The target is the HicB-like antitoxin of toxin-antitoxin system domain-containing protein, from bacteria.

Target sequence: MRKITYFAVFEPSVDGAFGVYFPDLPGCISIGDNFLHARGMATEALGLHLWGMEKDNNIIPVPAQPPFNDIPTGSIIVPITVFPEVVKNEMDNRSVKTNITLPAWLKDLAEKQGVNFSQITQAALKEYLGVDRP

Starting binder: MKAKYNFKFEPDGEKVKVFSKGEEIARLEFYPNEKGKVNVWLVSAKDGIYRGPHEISKEEAEEVKKTGVLELPDISLEIKFALLDYIAENFFR

Predicted structure:
């Protein structure tokens, strides 16, 4: 399975939290309450950032190797590895929240009948669009 | 819980290996900077995490690379704390 590794800079704060950025990927930032949380958040941020870049056909930078210039004392440089195929599959199957507005009588009737709005909406959209996927 | 550790620093060319209980756990790497000094980074052997930088003179860097002795009390203490943090983080994964 293809994997990609970028180095992240973890900048500590006095409360033990970390701000995280990737020198190679401007705008790919995250924050965590502690080291392990920050590493997990950075991994998720990296995966989503690369997924968005690939979706938009942007050139993916070659990862630079540490150390980097002008890093404040107390910083930590951490290799963060993601698997683009896993991220793509997660995004392809991800449920997203969508708000809808219904006439009050229709909403009340559907609720009394125990209707699953998400399930019915997905089925209707799949039928209208002519798609057959979960 | 912090444990007491004896760290051994062993010169290896342009680097210094760091051992705990006979196992290489990290290394010191030395990088000249734009100020005419040297940045020292502690690099974890297994996960490749860099900690630092600690700025020292060129003369101090050459002495550490030759002897493995950190005659810089403030910096050697910071490096030892960074090693302890590394061990604690890997213990509580």
């Amino acid at each position: 399975m293809r994997k990609i590794t970028y180095f992240a800079v973890f900048e500590p704060s006095v409360d033990g939290a970390f701000g995280v950025y990737f020198p190679d990927l401007p705008g790919c930032i995250s924050i965590g309450d502690n080291f392990l949380h920050a590493r997990g958040m950075a991994t998720e941020a990296l995966g989503l950032h690369l997924w968005g870049m690939e979706k938009d056909n942007n050139i993916i930078p070659v990862p630079a190797q540490p150390p980097f210039n002008d890093i404040p004392t107390g910083s930590i440089i951490v290799p963060i590895t993601v698997f683009p195929e896993v991220v793509k599959n997660e995004m392809d199957n991800r449920s997203v929240k969508t708000n809808i507005t219904l006439p009050a009588w229709l909403k009340d009737l559907a609720e009394k009948q125990g209707v699953n709005f998400s399930q019915i909406t997905q089925a209707a959209l799949k039928e209208y669009l002519g798609v057959d996927r979960p | 819980m912090k444990a007491k550790y004896n760290f051994k620093f062993e010169p290896d060319g342009e680097k210094v290996k760091v051992f705990s209980k006979g196992e290489e756990i990290a290394r010191l790497e030395f990088y000249p900077n734009e100020k005419g000094k040297v940045n020292v980074w502690l690099v974890s052997a297994k996960d490749g995490i860099y900690r630092g930088p600690h700025e020292i003179s060129k003369e101090e860097a050459e002495e550490v690379k030759k002897t493995g002795v950190l005659e810089l009390p403030d910096i050697s203490l910071e490096i030892k704390f960074a090693l302890l943090d590394y061990i604690a983080e890997n213990f509580f994964r």

Every structure and change in binding described here is a computed prediction, not a measurement.

## Variant 1

Q: Does D47Y/I49W do anything to predicted binding at all?

A: Yes, it weakens it greatly. In the binder, loop residue Asp47 grazes target Pro79, and Ile49, on strand 5, rests against target Val78. With two bulky aromatics there, no reliable complex emerges, perhaps because they crowd this edge. The starting design remains the parent sequence, the best so far and the basis for the next comparison.

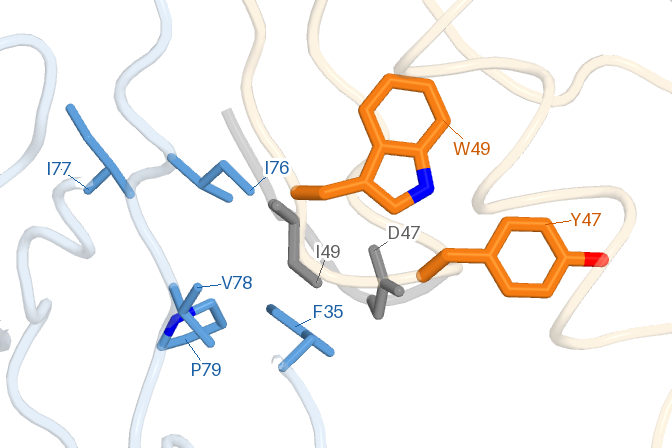
D47Y/I49W overlaid on the parent pose near target Val78 and Pro79, with old side chains gray, new ones orange and target residues blue. Here and below, any dashes link polar atoms that lie close in one sampled model; the text follows the consensus of the predictions, so the two can differ.

## Variant 2

Q: What does P53R/R93E do to the interaction with the target?

A: It is predicted to loosen it severely. The backbone of binder Pro53, in a loop, hydrogen-bonds to target Thr73, while binder Arg93 sits near the like-charged target Arg39. Glutamate should relieve that repulsion, yet the variant has no dependable placement. Losing proline's rigidity may outweigh any relief. The parent sequence stays.

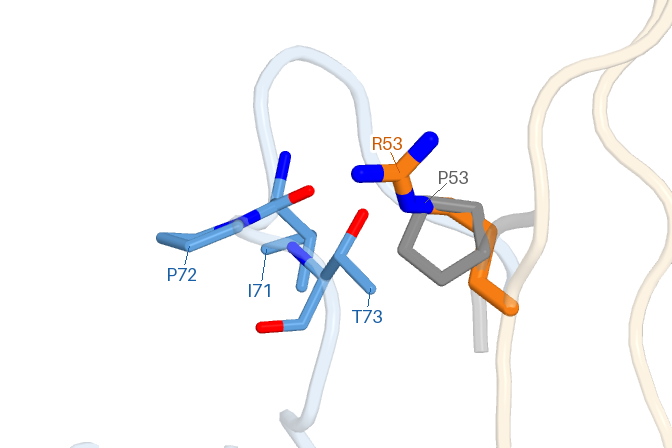
P53R overlaid on the parent pose, with target Ile71, Pro72 and Thr73.

## Variant 3

Q: How would E14D/R51V change the interaction?

A: It would strengthen it, by prediction. Binder loop position 14 has no lasting contact either way. On strand 5, Arg51 lies against target Ile76, whereas valine only brushes Ser75 and Ile76. Elsewhere, binder Phe91 gains target Phe35, and binder Ile49 loses its packing on target Val78. Valine's preference for strands may help, though neither replacement is tested alone. This becomes the parent sequence.

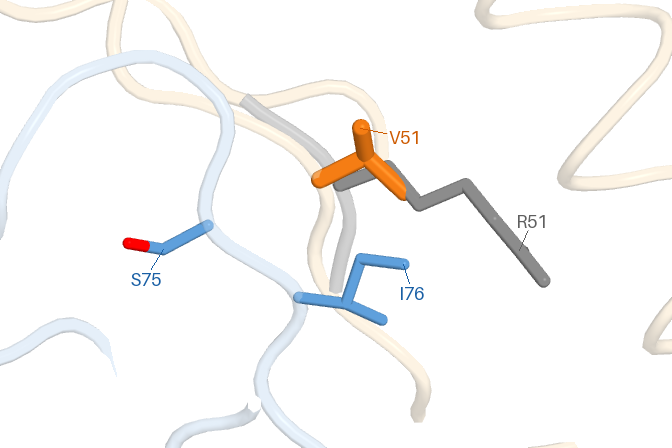
R51V beside target Ser75 and Ile76.

## Variant 4

Q: Up, down, or flat: how does I79L/L83I affect predicted binding?

A: Down, a long way. Both positions lie in binder helix 2, where Ile79 has no steady contact and Leu83 meets target Ile76. Afterward, the binder cannot be docked with confidence. Leucine and isoleucine differ only in branching, so the helix's fit may be sensitive to shape, but the contacts do not identify the cause. Neither replacement is kept.

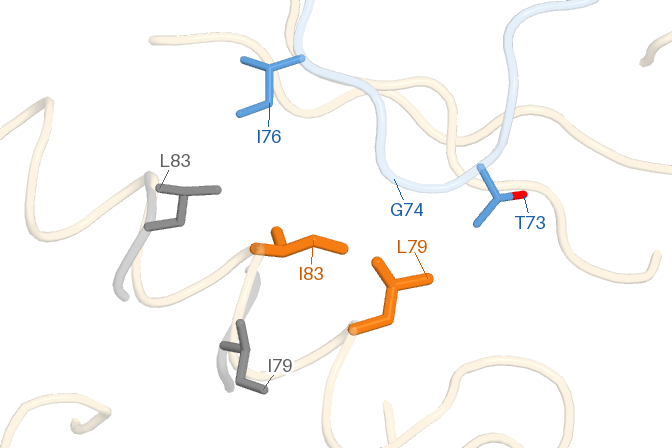
I79L/L83I overlaid on the parent pose, with target Thr73, Gly74 and Ile76.

## Variant 5

Q: Should we expect I49V/L83G to boost binding?

A: No, expect a decline. Binder Val49 skims target Ile76, Ile77 and Pro79 much as isoleucine does, and also brushes Val78. Binder Gly83 gives up leucine's contact with target Ile76. Glycine removes a hydrophobic side chain and tends to destabilize helices, making it the likelier culprit. The parent sequence stands.

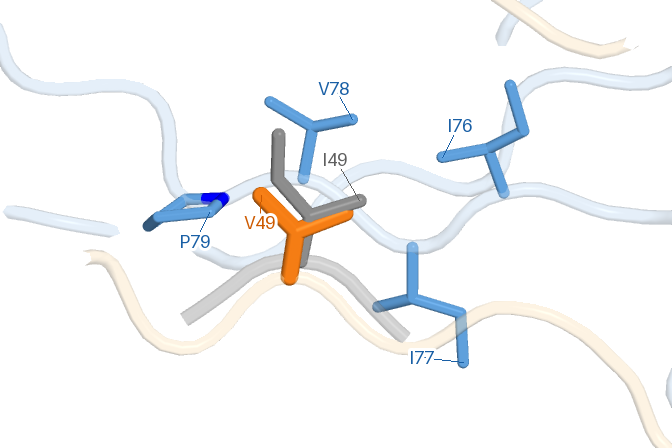
I49V beside target Ile76, Ile77, Val78 and Pro79.

## Variant 6

Q: How does Y31F/H54Y rate as a modification to binding?

A: Neutral, most likely. On binder strand 3, Phe31 covers target Pro67 as tyrosine does, so that contact does not need the hydroxyl. On strand 6, His54 has no steady partner, while Tyr54 lightly touches target Thr73 and Gly74. Binder Val51 also settles against target Ile76. The changes may be minor or may cancel, and the parent sequence is retained.

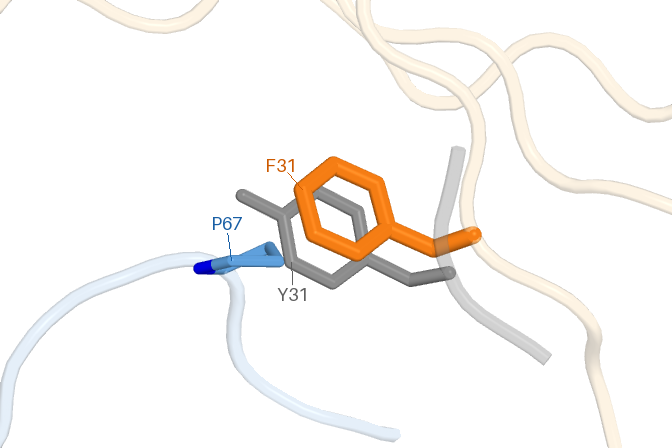
Y31F beside target Pro67.

## Variant 7

Q: Does H54Y/N90E do anything to binding?

A: Yes, it is predicted to strengthen it. Neither original residue holds a steady contact. Now binder Tyr54 lies on target Gly74, whose lack of a side chain can let a ring approach the backbone. Glu90, in binder helix 2, just reaches the oppositely charged target Arg39. Binder Tyr86 also takes over from Phe91 against target Phe35.

Since H54Y brings no net gain alongside Y31F, Glu90 or the retained Tyr31 may matter here. Both replacements enter the parent sequence.

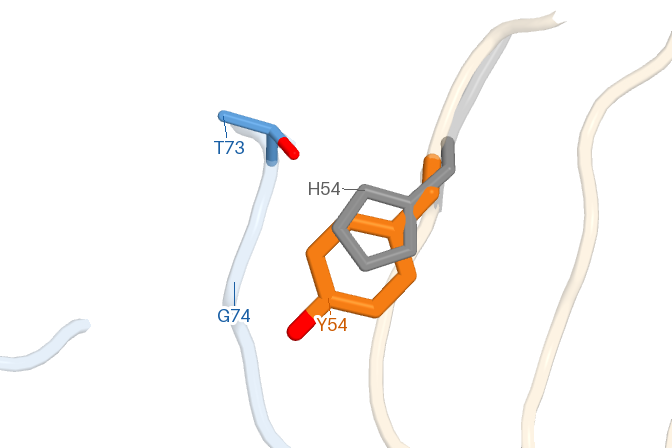
H54Y beside target Thr73 and Gly74.

## Variant 8

Q: What does Y31F/L83I do to the interaction?

A: It loosens the modelled interaction. Binder Phe31 keeps target Pro67. Binder Ile83 reaches target Ile76, which Leu83 no longer steadily contacts, and so does binder Val51. However, binder Tyr50 loses its packing on target Pro67, and binder Tyr54 on target Gly74. Those aromatic contacts may be worth more than the new ones. The parent sequence is unchanged.

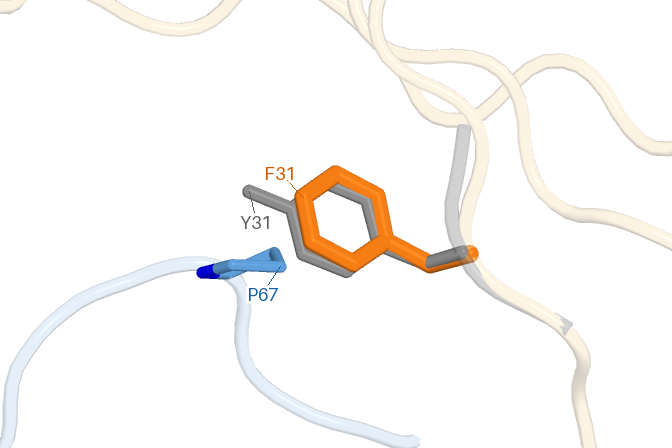
Y31F with target Pro67.

## Variant 9

Q: How would Y50H/Y54F change the interaction?

A: It would weaken it sharply, by prediction. Like tyrosine, binder His50 on strand 5 lies against target Pro66, Pro67 and Ile77 and hydrogen-bonds backbone to backbone with Ile77. Binder Phe54 still covers target Gly74. The contacts therefore leave the drop unexplained, although histidine's smaller, more polar ring may suit this nonpolar patch less well. Both tyrosines stay.

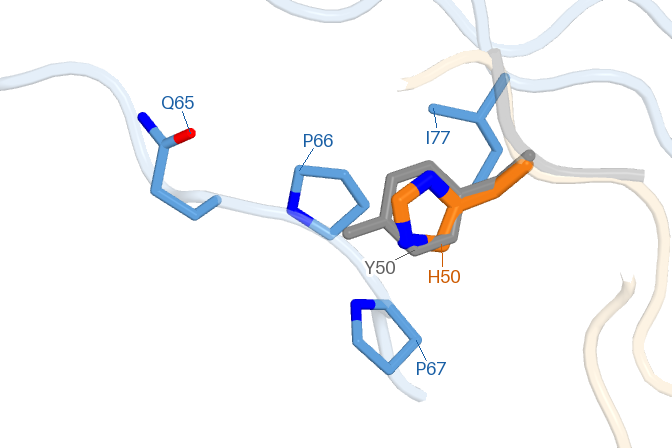
Y50H among target Gln65, Pro66, Pro67 and Ile77.

## Variant 10

Q: Up, down, or flat: where does Y31E/G52F take predicted binding?

A: Far down. Binder Tyr31 covers target Pro67, and Gly52, on binder strand 5, makes backbone hydrogen bonds with target Gly74 and Ser75. The variant finds no convincing binding position. Plausibly, glutamate is a poor partner for a proline ring, and phenylalanine obstructs the close approach of the backbones. The parent sequence stays.

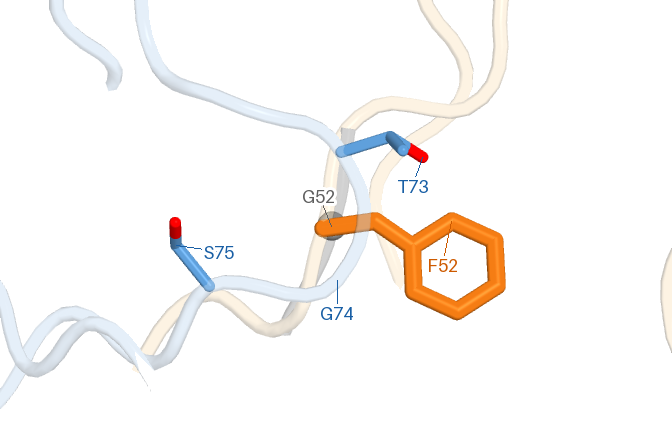
G52F overlaid on the parent pose, with target Thr73, Gly74 and Ser75.

## Variant 11

Q: Should we expect Y50I/P53K to boost binding?

A: No, expect a steep decline. Binder Tyr50 spans target Pro66, Pro67 and Ile77, while binder Pro53 nestles against target Ile71 and Thr73, its backbone bonded to the latter. With both replaced, the complex becomes uncertain. Isoleucine lacks tyrosine's broad face and lysine lacks proline's constraint, so either could be responsible. Neither is adopted.

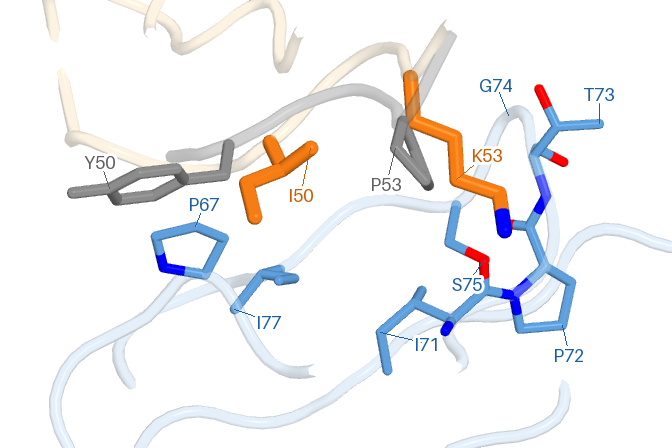
Y50I/P53K overlaid on the parent pose, with target Pro67, Ile71, Thr73 and Ile77.

## Variant 12

Q: How does W41I/D47Y rate as a modification to binding?

A: Very harmful, most likely. Trp41, on binder strand 4, bridges target Pro67, Ile71 and Ile77, while binder Asp47 only grazes target Pro79. No trustworthy arrangement remains. Isoleucine is probably too small to fill tryptophan's place, but D47Y also appears in the first variant's decline, so the blame may be shared. The parent sequence holds.

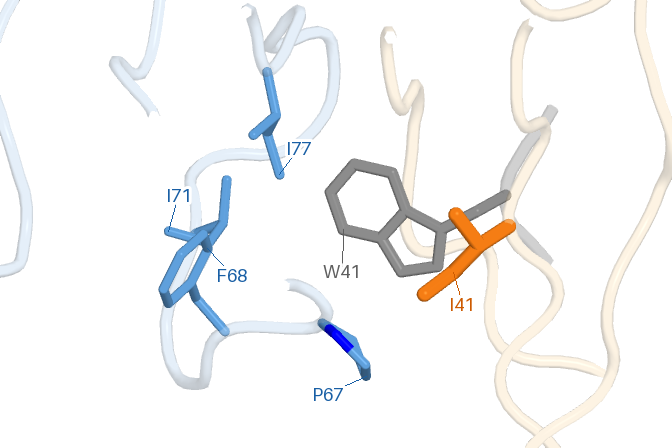
W41I with target Pro67, Phe68, Ile71 and Ile77.

## Variant 13

Q: Does P53V/Y54E do anything to predicted binding?

A: Yes, it weakens it drastically. In the parent sequence, Pro53 and Tyr54 together cover target Ile71, Thr73 and Gly74; the variant has no credible docking. Valine is nonpolar but cannot constrain a loop as proline does, and glutamate trades a flat ring for a charge. Either could unsettle the contact with this target loop. Both are discarded.

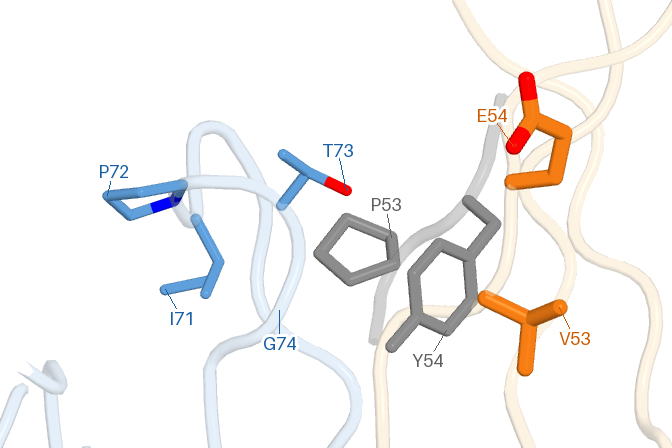
P53V/Y54E overlaid on the parent pose, with target Ile71, Pro72, Thr73 and Gly74.

## Variant 14

Q: What does L77Q/L83I do to the interaction?

A: It is predicted to tighten it. Neither position in binder helix 2 steadily touches the target before or after, so direct contacts offer no explanation. Polar glutamine might alter how the helix sits. L83I accompanies two earlier declines, which suggests that its effect depends on context or that its partners drive the outcomes. This variant becomes the parent sequence.

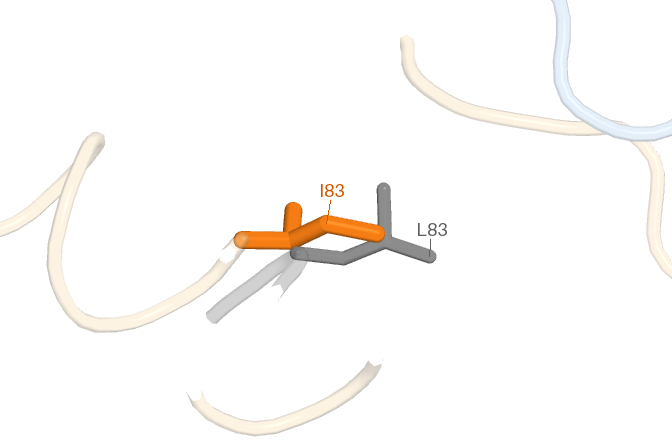
L83I, with no target residue near enough to draw.

## Variant 15

Q: How would K80F/A82E change the interaction?

A: It would strengthen it, by prediction. These positions also lie in binder helix 2, with no steady target contact in either form. One exchanges a positive charge for an aromatic ring, and the other adds a negative charge. Any benefit is presumably indirect, through helix packing or overall charge. Both are carried into the parent sequence.

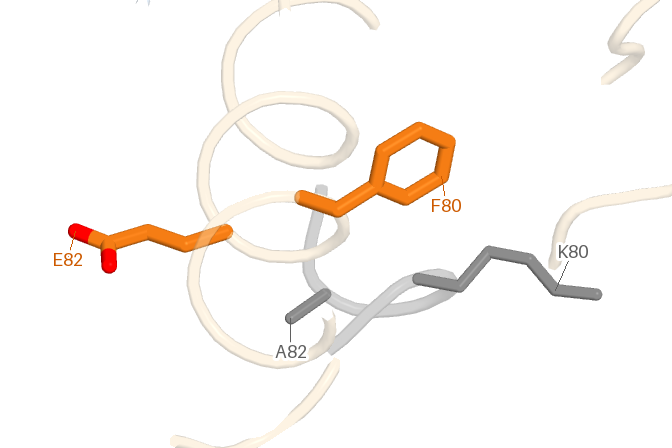
K80F/A82E, with no target residue within drawing range.

## Variant 16

Q: Up, down, or flat: how does G48I/G52W affect predicted binding?

A: Down, heavily. Binder Gly48, in a loop, skims target Phe7, Ile77 and Pro79, and binder Gly52 pairs with the backbone of target Gly74 and Ser75. The variant cannot be placed reliably. As with phenylalanine, bulk at 52 may block that pairing, though isoleucine could also strain the loop. Both glycines stay.

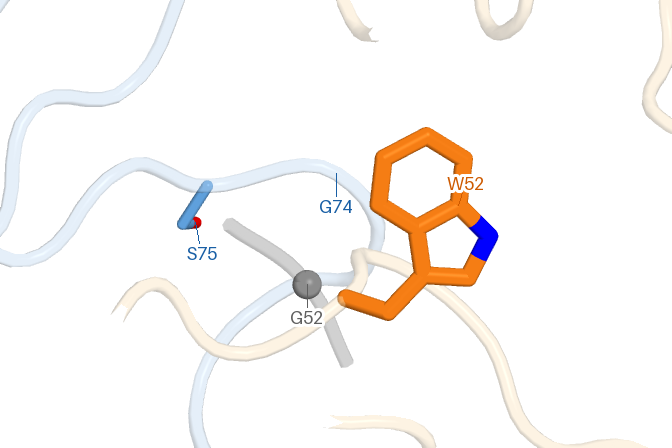
G52W overlaid on the parent pose, with target Gly74 and Ser75.

## Variant 17

Q: Should we expect Y31I/P53E to boost binding?

A: No, expect a large decline. Binder Tyr31 rests on target Pro67, while binder Pro53 contacts target Ile71 and hydrogen-bonds through its backbone to Thr73 and Gly74. Without these two rings, no well-defined complex appears. Arginine, lysine, valine and glutamate at 53 all accompany large losses, pointing to proline's shape, although each comes with a second replacement. The parent sequence stays.

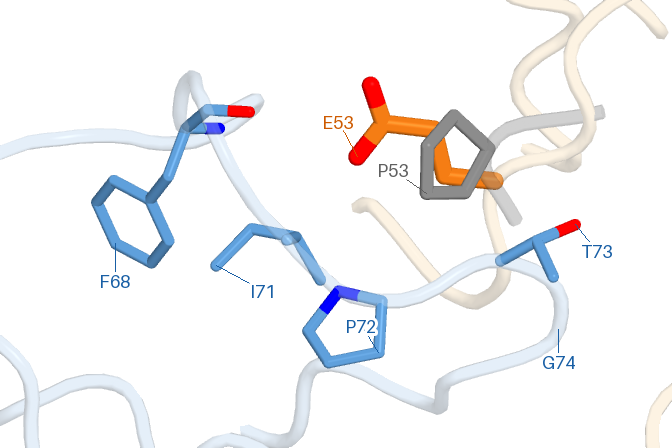
P53E overlaid on the parent pose, with target Ile71, Thr73 and Gly74.

## Variant 18

Q: How does D47W/Y86D rate as a modification to binding?

A: Very harmful, most likely. Binder Trp47 only grazes target Pro79, as aspartate does. Tyr86, in binder helix 2, lies against target Phe35 and Leu36 and hydrogen-bonds to Arg39; aspartate keeps none of this, despite its complementary charge. Binder Pro53 and Tyr54 also lose their hold on target Gly74, and binder Ile79 leaves target Pro12. Removing the tyrosine seems the likelier cause. Neither replacement is kept.

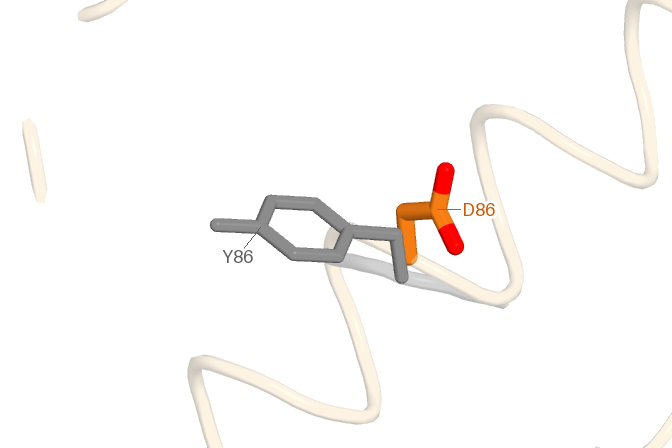
Y86D, with the parent binder overlaid on the new pose and no target residue close enough to draw.

## The resulting design

Variant 15 is the best overall, combining E14D/R51V/H54Y/L77Q/K80F/A82E/L83I/N90E. Its modelled interface is confident, and its predicted binding is far better than the starting design's.

Final binder: MKAKYNFKFEPDGDKVKVFSKGEEIARLEFYPNEKGKVNVWLVSAKDGIYVGPYEISKEEAEEVKKTGVLELPDISQEIFFEILDYIAEEFFR

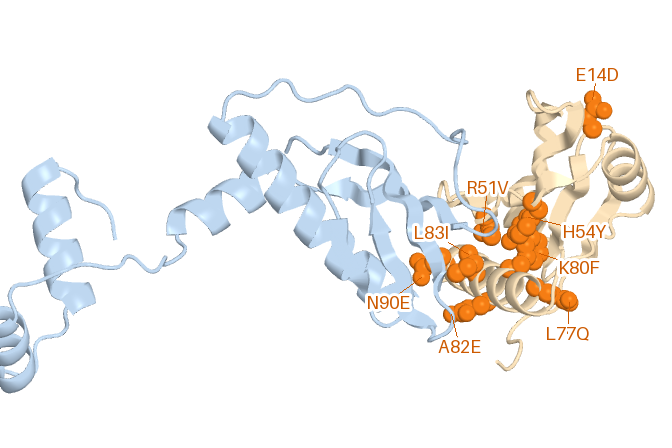
The whole final complex, with the target pale blue, the binder pale orange and side chains that differ from the start as orange spheres.

## What this target wants

The predictions favor aromatic binder residues, Tyr31, Trp41 and Tyr50, over the nonpolar patch of target Pro66, Pro67, Ile71 and Ile77. They also favor close backbone pairing, from binder Tyr50 to target Ile77 and from binder Gly52 to target Gly74 and Ser75. Alongside, the binder appears best served by Val51 against target Ile76, a rigid Pro53 by target Ile71 and Thr73, and Tyr54 over target Gly74.

On binder helix 2, the predictions favor hydrophobic side chains: Ile79 on target Pro12, and Ile83, which in the final complex meets target Phe35 and Ile76. Binder Tyr86 offers both a ring for target Phe35 and Leu36 and a hydrogen bond to Arg39. Positions without direct contact on this helix may matter too.

The predictions disfavor bulk at binder positions 47, 48 and 52, replacing Pro53, glycine at 83, and smaller or charged substitutes for the interface aromatics. Because the replacements all come in pairs, each single-position preference remains an inference.